A phenylalanine on one of the target's helices is the most distinctive residue of this site, with small nonpolar side chains, a few acids and an arginine nearby. The target is an RNA polymerase sigma factor from Streptomyces, possibly just one domain of it, and the binder is a 119-residue nanobody. All structures and changes in binding described here were predicted by computation, and none was measured.

Target sequence: MTVGPPGVGTRDGDREESDARVIERSRDEPELFAVLYDRYADTVHRYAARRLGPEAAEDLMAETFVTAFQRRHTYDLERADARPWLFGIATNLVGRHRRAEARRFRALARLPAPVEHEEAVADRAVV

Starting nanobody: QVQLQESGGGLVQAGGSLRLSCAASGIISNIIFVAWYRQTPGKQRERIAIIFLGGYTEYVDSVKGRFTISRDDAKNTMYLQMNSLIPEDTAVYYCNLVQRPNRKLQSFWGRGTQVTVSS

Predicted structure:
Amino acid sequence: MTVGPPGVGTRDGDREESDARVIERSRDEPELFAVLYDRYADTVHRYAARRLGPEAAEDLMAETFVTAFQRRHTYDLERADARPWLFGIATNLVGRHRRAEARRFRALARLPAPVEHEEAVADRAVV
Amino acid sequence: QVQLQESGGGLVQAGGSLRLSCAASGIISNIIFVAWYRQTPGKQRERIAIIFLGGYTEYVDSVKGRFTISRDDAKNTMYLQMNSLIPEDTAVYYCNLVQRPNRKLQSFWGRGTQVTVSS
Repeated sequence: MTVGPPGVGTRDGDREESDARVIERSRDEPELFAVLYDRYADTVHRYAARRLGPEAAEDLMAETFVTAFQRRHTYDLERADARPWLFGIATNLVGRHRRAEARRFRALARLPAPVEHEEAVADRAVV
Repeated sequence: QVQLQESGGGLVQAGGSLRLSCAASGIISNIIFVAWYRQTPGKQRERIAIIFLGGYTEYVDSVKGRFTISRDDAKNTMYLQMNSLIPEDTAVYYCNLVQRPNRKLQSFWGRGTQVTVSS
């Protein structure tokens, strides 16, 4: 059990709304999307930092939430938890960043660019 | 503590232009979005333009193509360029800034500036 003060109460309505409800409301009240950012920005930032290092993490975290904001109208509202959706976006952006780095390093080393199988097989992970 | 001050409102003839400014003072960091709202008497405040992380903008249909939201981060000021104004644009215009500097959401509103478009 982690040591720390007890939670400061869960009586606020914002903490009890599902992510889906926040996203649904943000379609008409875009300022409410800031609640989703508040919930998950630190988690997305840590993920980005582990995968790309601290220098790229802030930009990738911001791009994740810009993309999520743009797509909020198509979110599947039956999914109460938005974390898989946010991490799906973040994972795609990490992959795009890594492919761009790999092409740059290959060009500097004067190697031919490989065939991009990742575009043909959408579920192949980077590695 | 952040304070927002709108300026640039006033009386203008239909077809005219105005540029609203929203100057922000205080500790400003980790802005999530800035937005312009307007309100006519007896109606709910309407968000008309928003600029989100990365510079992504959205507008309500009634102002698309006529209004442009922008930011000058060096001056901590956001703008609303309003062209081709019509009498239906008459309202009090408010700016809103939302930031998260210490992992706590903060939302600030200006006092508003009146825009009156005469026919």

Numbering runs sequentially along each chain, with no antibody scheme. The phenylalanine is target F69, and at the start it met the binder's CDR2, while CDR3 lay by target D38 and D42. Both chains have an F33 and a Y37, so watch which is meant.

## Mutant 1: positions 98 and 107

V98→I + S107→N, both in the binder's CDR3, improved predicted binding over the start. V98 had only grazed target A34, whereas the longer isoleucine rested against target E31. S107 had no lasting contact, and asparagine just reached target V8. Binder F33 also picked up target P30, F33 and F69. Snugger packing may explain the gain, though neither substitution can take the credit alone. Both were carried forward.

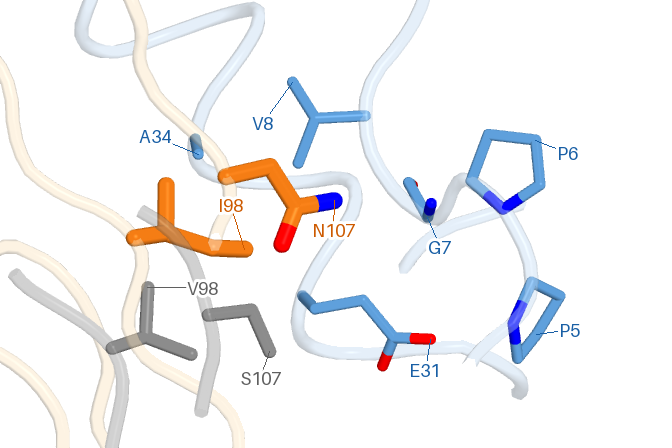
V98→I + S107→N near target V8, E31 and A34, with old side chains in gray, new ones in orange and target residues in blue. The close-ups each come from a single predicted structure, whose polar contacts are dashed; the text counts only contacts that most of the models share.

## Mutant 2: positions 56 and 98

With Y56→T + I98→Y, the nanobody ranked worse than the best design so far. In CDR2, Y56 had covered target V66, F69 and Q70, but the small threonine kept only F69. Tyrosine at 98 traded target E31 for V8 and A34. Binder I50 gained target E31, while binder F33 gave up its three new contacts. Less nonpolar coverage around F69 is a plausible cause, and the pair was dropped.

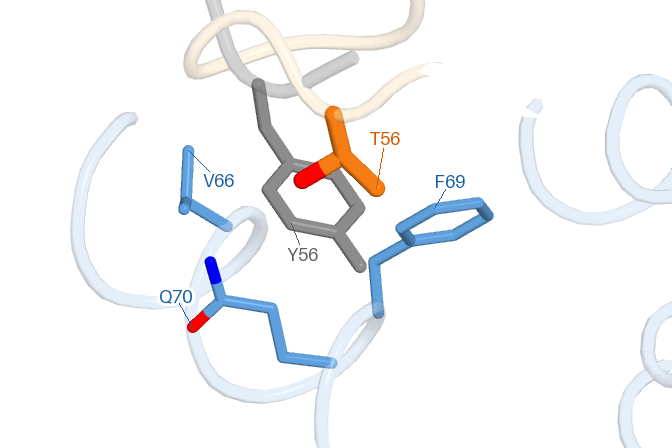
Y56→T beside target V66, F69 and Q70.

## Mutant 3: positions 52 and 107

F52→N + N107→S brought a large predicted loss. The complex could no longer be modelled with confidence, so only the old contacts are informative. Binder F52, in CDR2, had sat against target F33, F65, V66 and F69, a hydrophobic patch poorly suited to a small polar amide. Since serine at 107 merely restored the starting residue, F52→N is the likelier culprit.

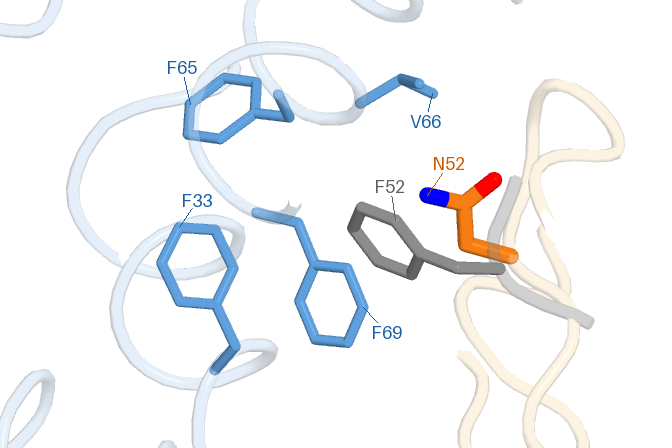
F52→N at the patch formed by target F33, F65, V66 and F69.

## Mutant 4: position 100

R100→L, in CDR3, sharply reduced predicted binding. The arginine had lain along target Y37 and D38, hydrogen-bonded to the D38 backbone and formed salt bridges with D38 and D42. Leucine offers neither a charge nor a side-chain hydrogen bond to this acidic surface, which probably explains why no reliable pose emerged.

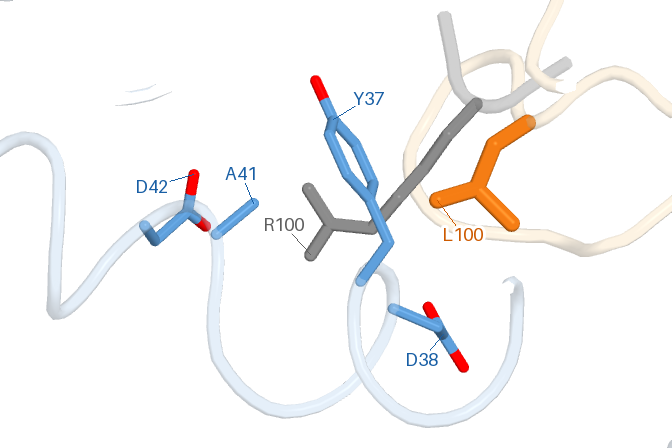
R100→L facing target Y37, D38, A41 and D42.

## Mutant 5: positions 32 and 107

I32→V + N107→D gave a predicted gain. In CDR1, valine touched the same target residues as isoleucine had, A34 and Y37. The visible change was at 107, where a glancing contact with target V8 became packing against G7 and V8 plus a hydrogen bond to the V8 backbone. Binder E58 also settled against target F69. The new hydrogen bond is a tempting explanation, but the substitutions were not separated. This became the best design so far.

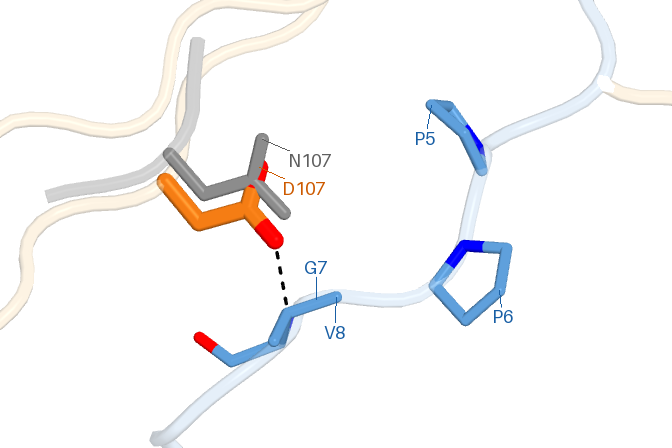
N107→D next to target P5, P6, G7 and V8.

## Mutant 6: position 58

After E58→T in CDR2, the design ranked far worse. The glutamate had leaned on target F69 and made a salt bridge with target R72. Threonine, shorter and neutral, held no lasting contact, and the hydrogen bond from binder framework Y37 to target E31 disappeared too. The position seems to need reach and a negative charge.

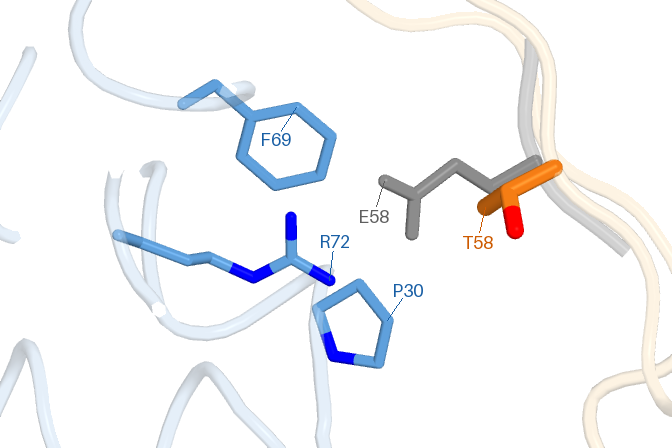
E58→T near target P30, F69 and R72.

## Mutant 7: positions 58 and 107

Predicted binding fell steeply with E58→K + D107→E. No trustworthy pose was found. In the old arrangement, lysine would put a positive charge beside target R72 in place of the salt bridge, consistent with the threonine result. The longer glutamate at 107 might also have upset the hydrogen bond to target V8, so the blame cannot be divided.

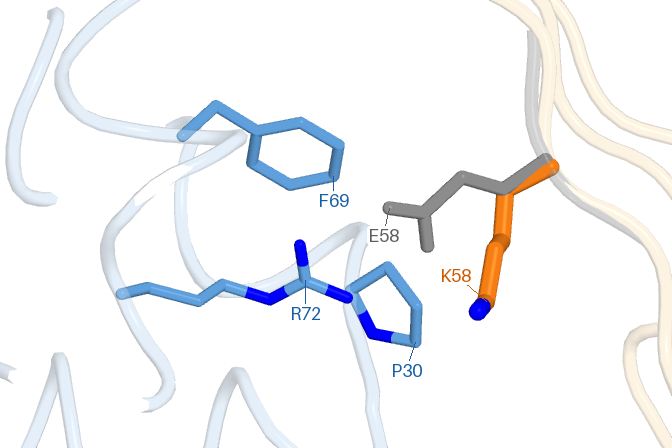
E58→K near target P30, F69 and R72, with the mutant laid onto the earlier design's pose.

## Mutant 8: position 53

L53→K, in CDR2, produced a large predicted loss. Leucine had nestled among target Y37, A62 and V66, and with lysine the binder's placement became uncertain. Burying a charged amine among largely nonpolar neighbours is costly, which is the likely reason.

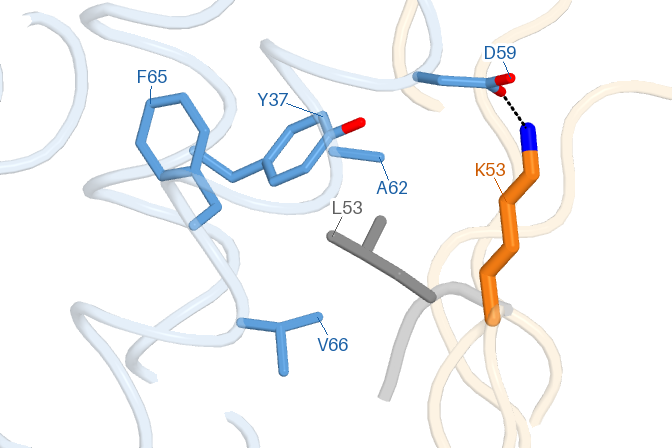
L53→K among target Y37, D59, A62, F65 and V66.

## Mutant 9: positions 32 and 33

The CDR1 pair V32→I + F33→I ranked worse than the best design so far. Position 32 again kept target A34 and Y37. Binder F33 had spanned target P30, E31, F33, A34 and F69, but isoleucine reached only E31. CDR2 loosened as well, with I50 losing target F69, F52 losing F65 and Y56 losing V66. The missing ring looks like the main cause, although undoing the valine may have contributed.

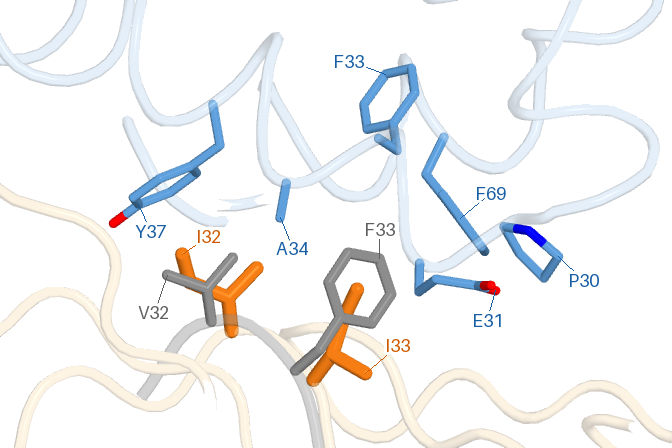
V32→I + F33→I opposite target P30, E31, F33, A34, Y37 and F69.

## Mutant 10: position 50

I50→L, in CDR2, improved predicted binding. Isoleucine had been touching only target F69, while leucine touched both P30 and F69. The two side chains are the same size, but leucine branches farther from the backbone, which apparently let it bridge these nonpolar residues. The substitution was kept in the best design so far.

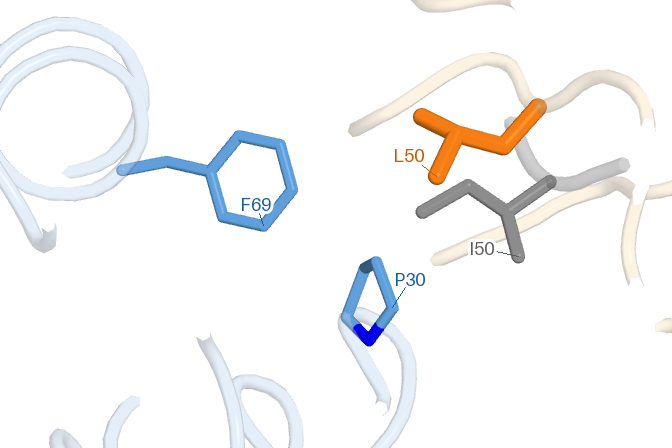
I50→L between target P30 and F69.

## Mutant 11: positions 100 and 105

R100→N + L105→K, both in CDR3, ranked much worse. Asparagine stayed against target Y37 and hydrogen-bonded to D38, but both salt bridges were gone. L105 had fitted against target V3, A34 and D38, whereas lysine only skimmed the last two. Binder E58 also lost its contact with target F69. Together with R100→L, this suggests that the charge at 100 matters, though poorer packing at 105 could share the blame.

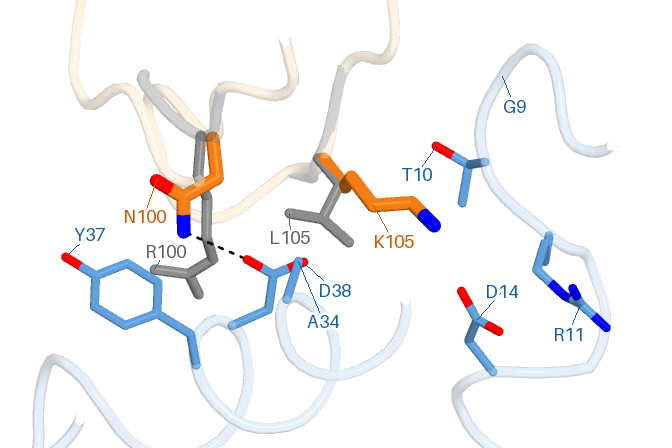
R100→N + L105→K near target A34, Y37 and D38, with the old binder laid onto the new pose.

## Mutant 12: position 33

On its own, F33→T in the binder greatly reduced predicted binding. Threonine held none of the ring's contacts. Binder L50 lost target F69 and gained E31, and both L53 and Y56 came away from target V66. New contacts from framework R45 and W109 to target P5 did not compensate. The ring seems both to fill space and to help seat CDR2.

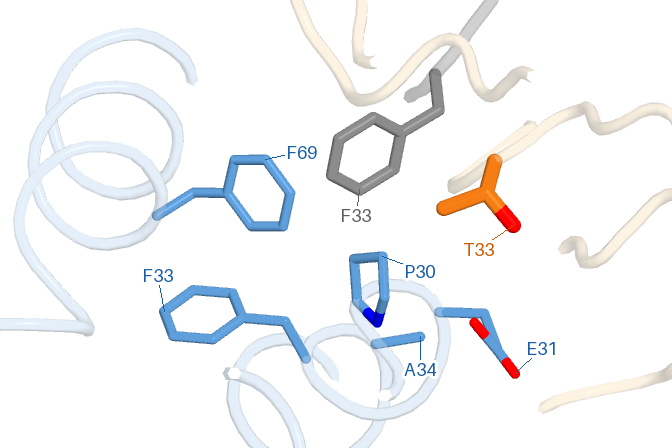
F33→T opposite target P30, E31, F33, A34 and F69.

## Mutant 13: position 52

F52→L was a large predicted loss. Leucine retained target V66 and F69 but no longer reached target F33 or F65, and binder L53 lost V66. Binder R45 picked up target G4 and P5, and W109 also met P5, again without making up the difference. Hydrophobicity alone appears insufficient here, probably because the patch needs a ring's breadth.

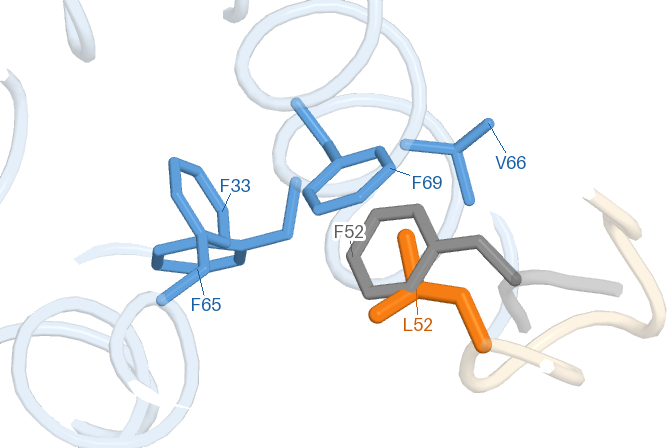
F52→L against target F33, F65, V66 and F69.

## Mutant 14: positions 53 and 98

Combining L53→K + I98→D left the design ranking far worse. The pose was again too uncertain to read. Lysine replaced the leucine that had met target Y37, A62 and V66, and aspartate replaced an isoleucine that by then only brushed target E31 and A34. An acid near E31 might be repelled, but L53→K alone had already caused a large predicted loss, so little can be concluded about 98.

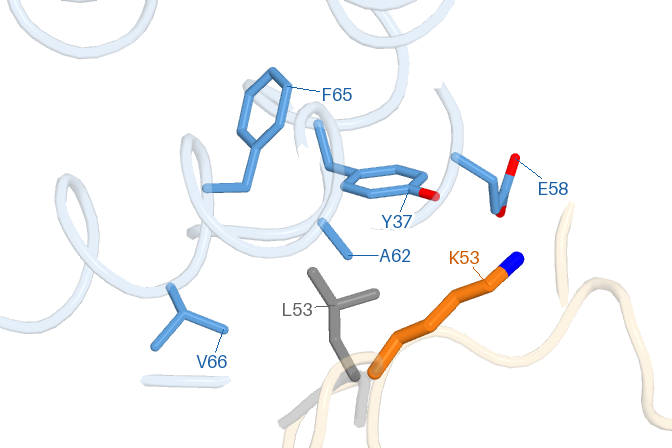
L53→K near target Y37, E58, A62, F65 and V66.

## Mutant 15: positions 33 and 52

F33→P + F52→W in the binder reduced predicted binding heavily. Proline made no lasting contact where the ring had been. Tryptophan kept target F33, V66 and F69 but missed F65, and the pose shifted. Binder Y56 lost target V66, E58 lost F69, and R100 lost its hydrogen bond to the D38 backbone. Removing binder F33 could account for much of this, so tryptophan's own effect remains open.

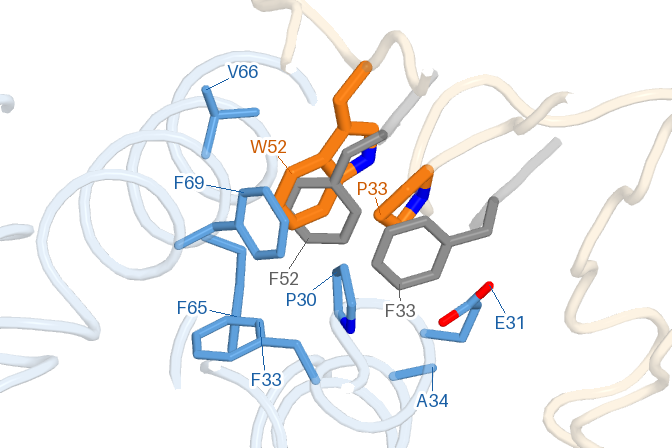
F33→P + F52→W facing target P30, E31, F33, A34, F65, V66 and F69.

## What this target wants

The best design overall was mutant 10, carrying I32→V + I50→L + V98→I + S107→D relative to the start. It ranked far better than the starting nanobody, and its interface was predicted with confidence.

Final nanobody: QVQLQESGGGLVQAGGSLRLSCAASGIISNIVFVAWYRQTPGKQRERIALIFLGGYTEYVDSVKGRFTISRDDAKNTMYLQMNSLIPEDTAVYYCNLIQRPNRKLQDFWGRGTQVTVSS

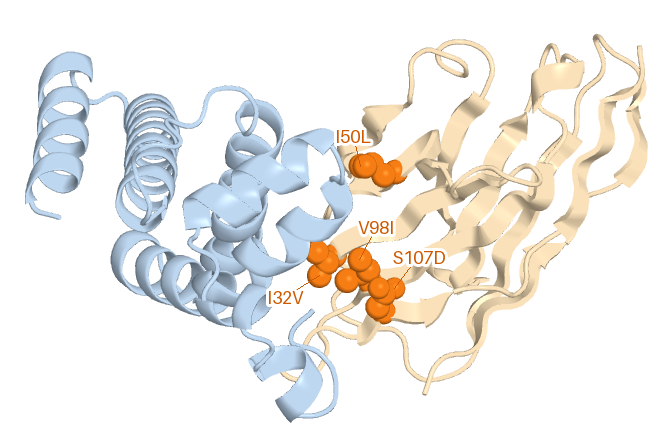
The whole final complex, with the target in pale blue, the binder in pale orange and side chains that differ from the start as orange spheres.

The predictions favor a hydrophobic core built around target F69 and its neighbours P30, F33, F65 and V66. On the binder, that means phenylalanines at 33 and 52, leucines at 50 and 53 and, less certainly, tyrosine at 56. At the edges they favor complementary charges, with binder E58 facing target R72 and R100 facing D38 and D42. Binder R103 also paired with target D42, but was never varied.

Binder V32, I98 and D107 arrived in paired substitutions, and the last two were not among the final model's main contacts, so their individual value is uncertain. The same caution applies to keeping L105, which was changed only alongside R100. The changes to avoid, by these predictions, are shrinking either phenylalanine, putting polar or charged side chains into the core, and removing or reversing the charges at 58 and 100.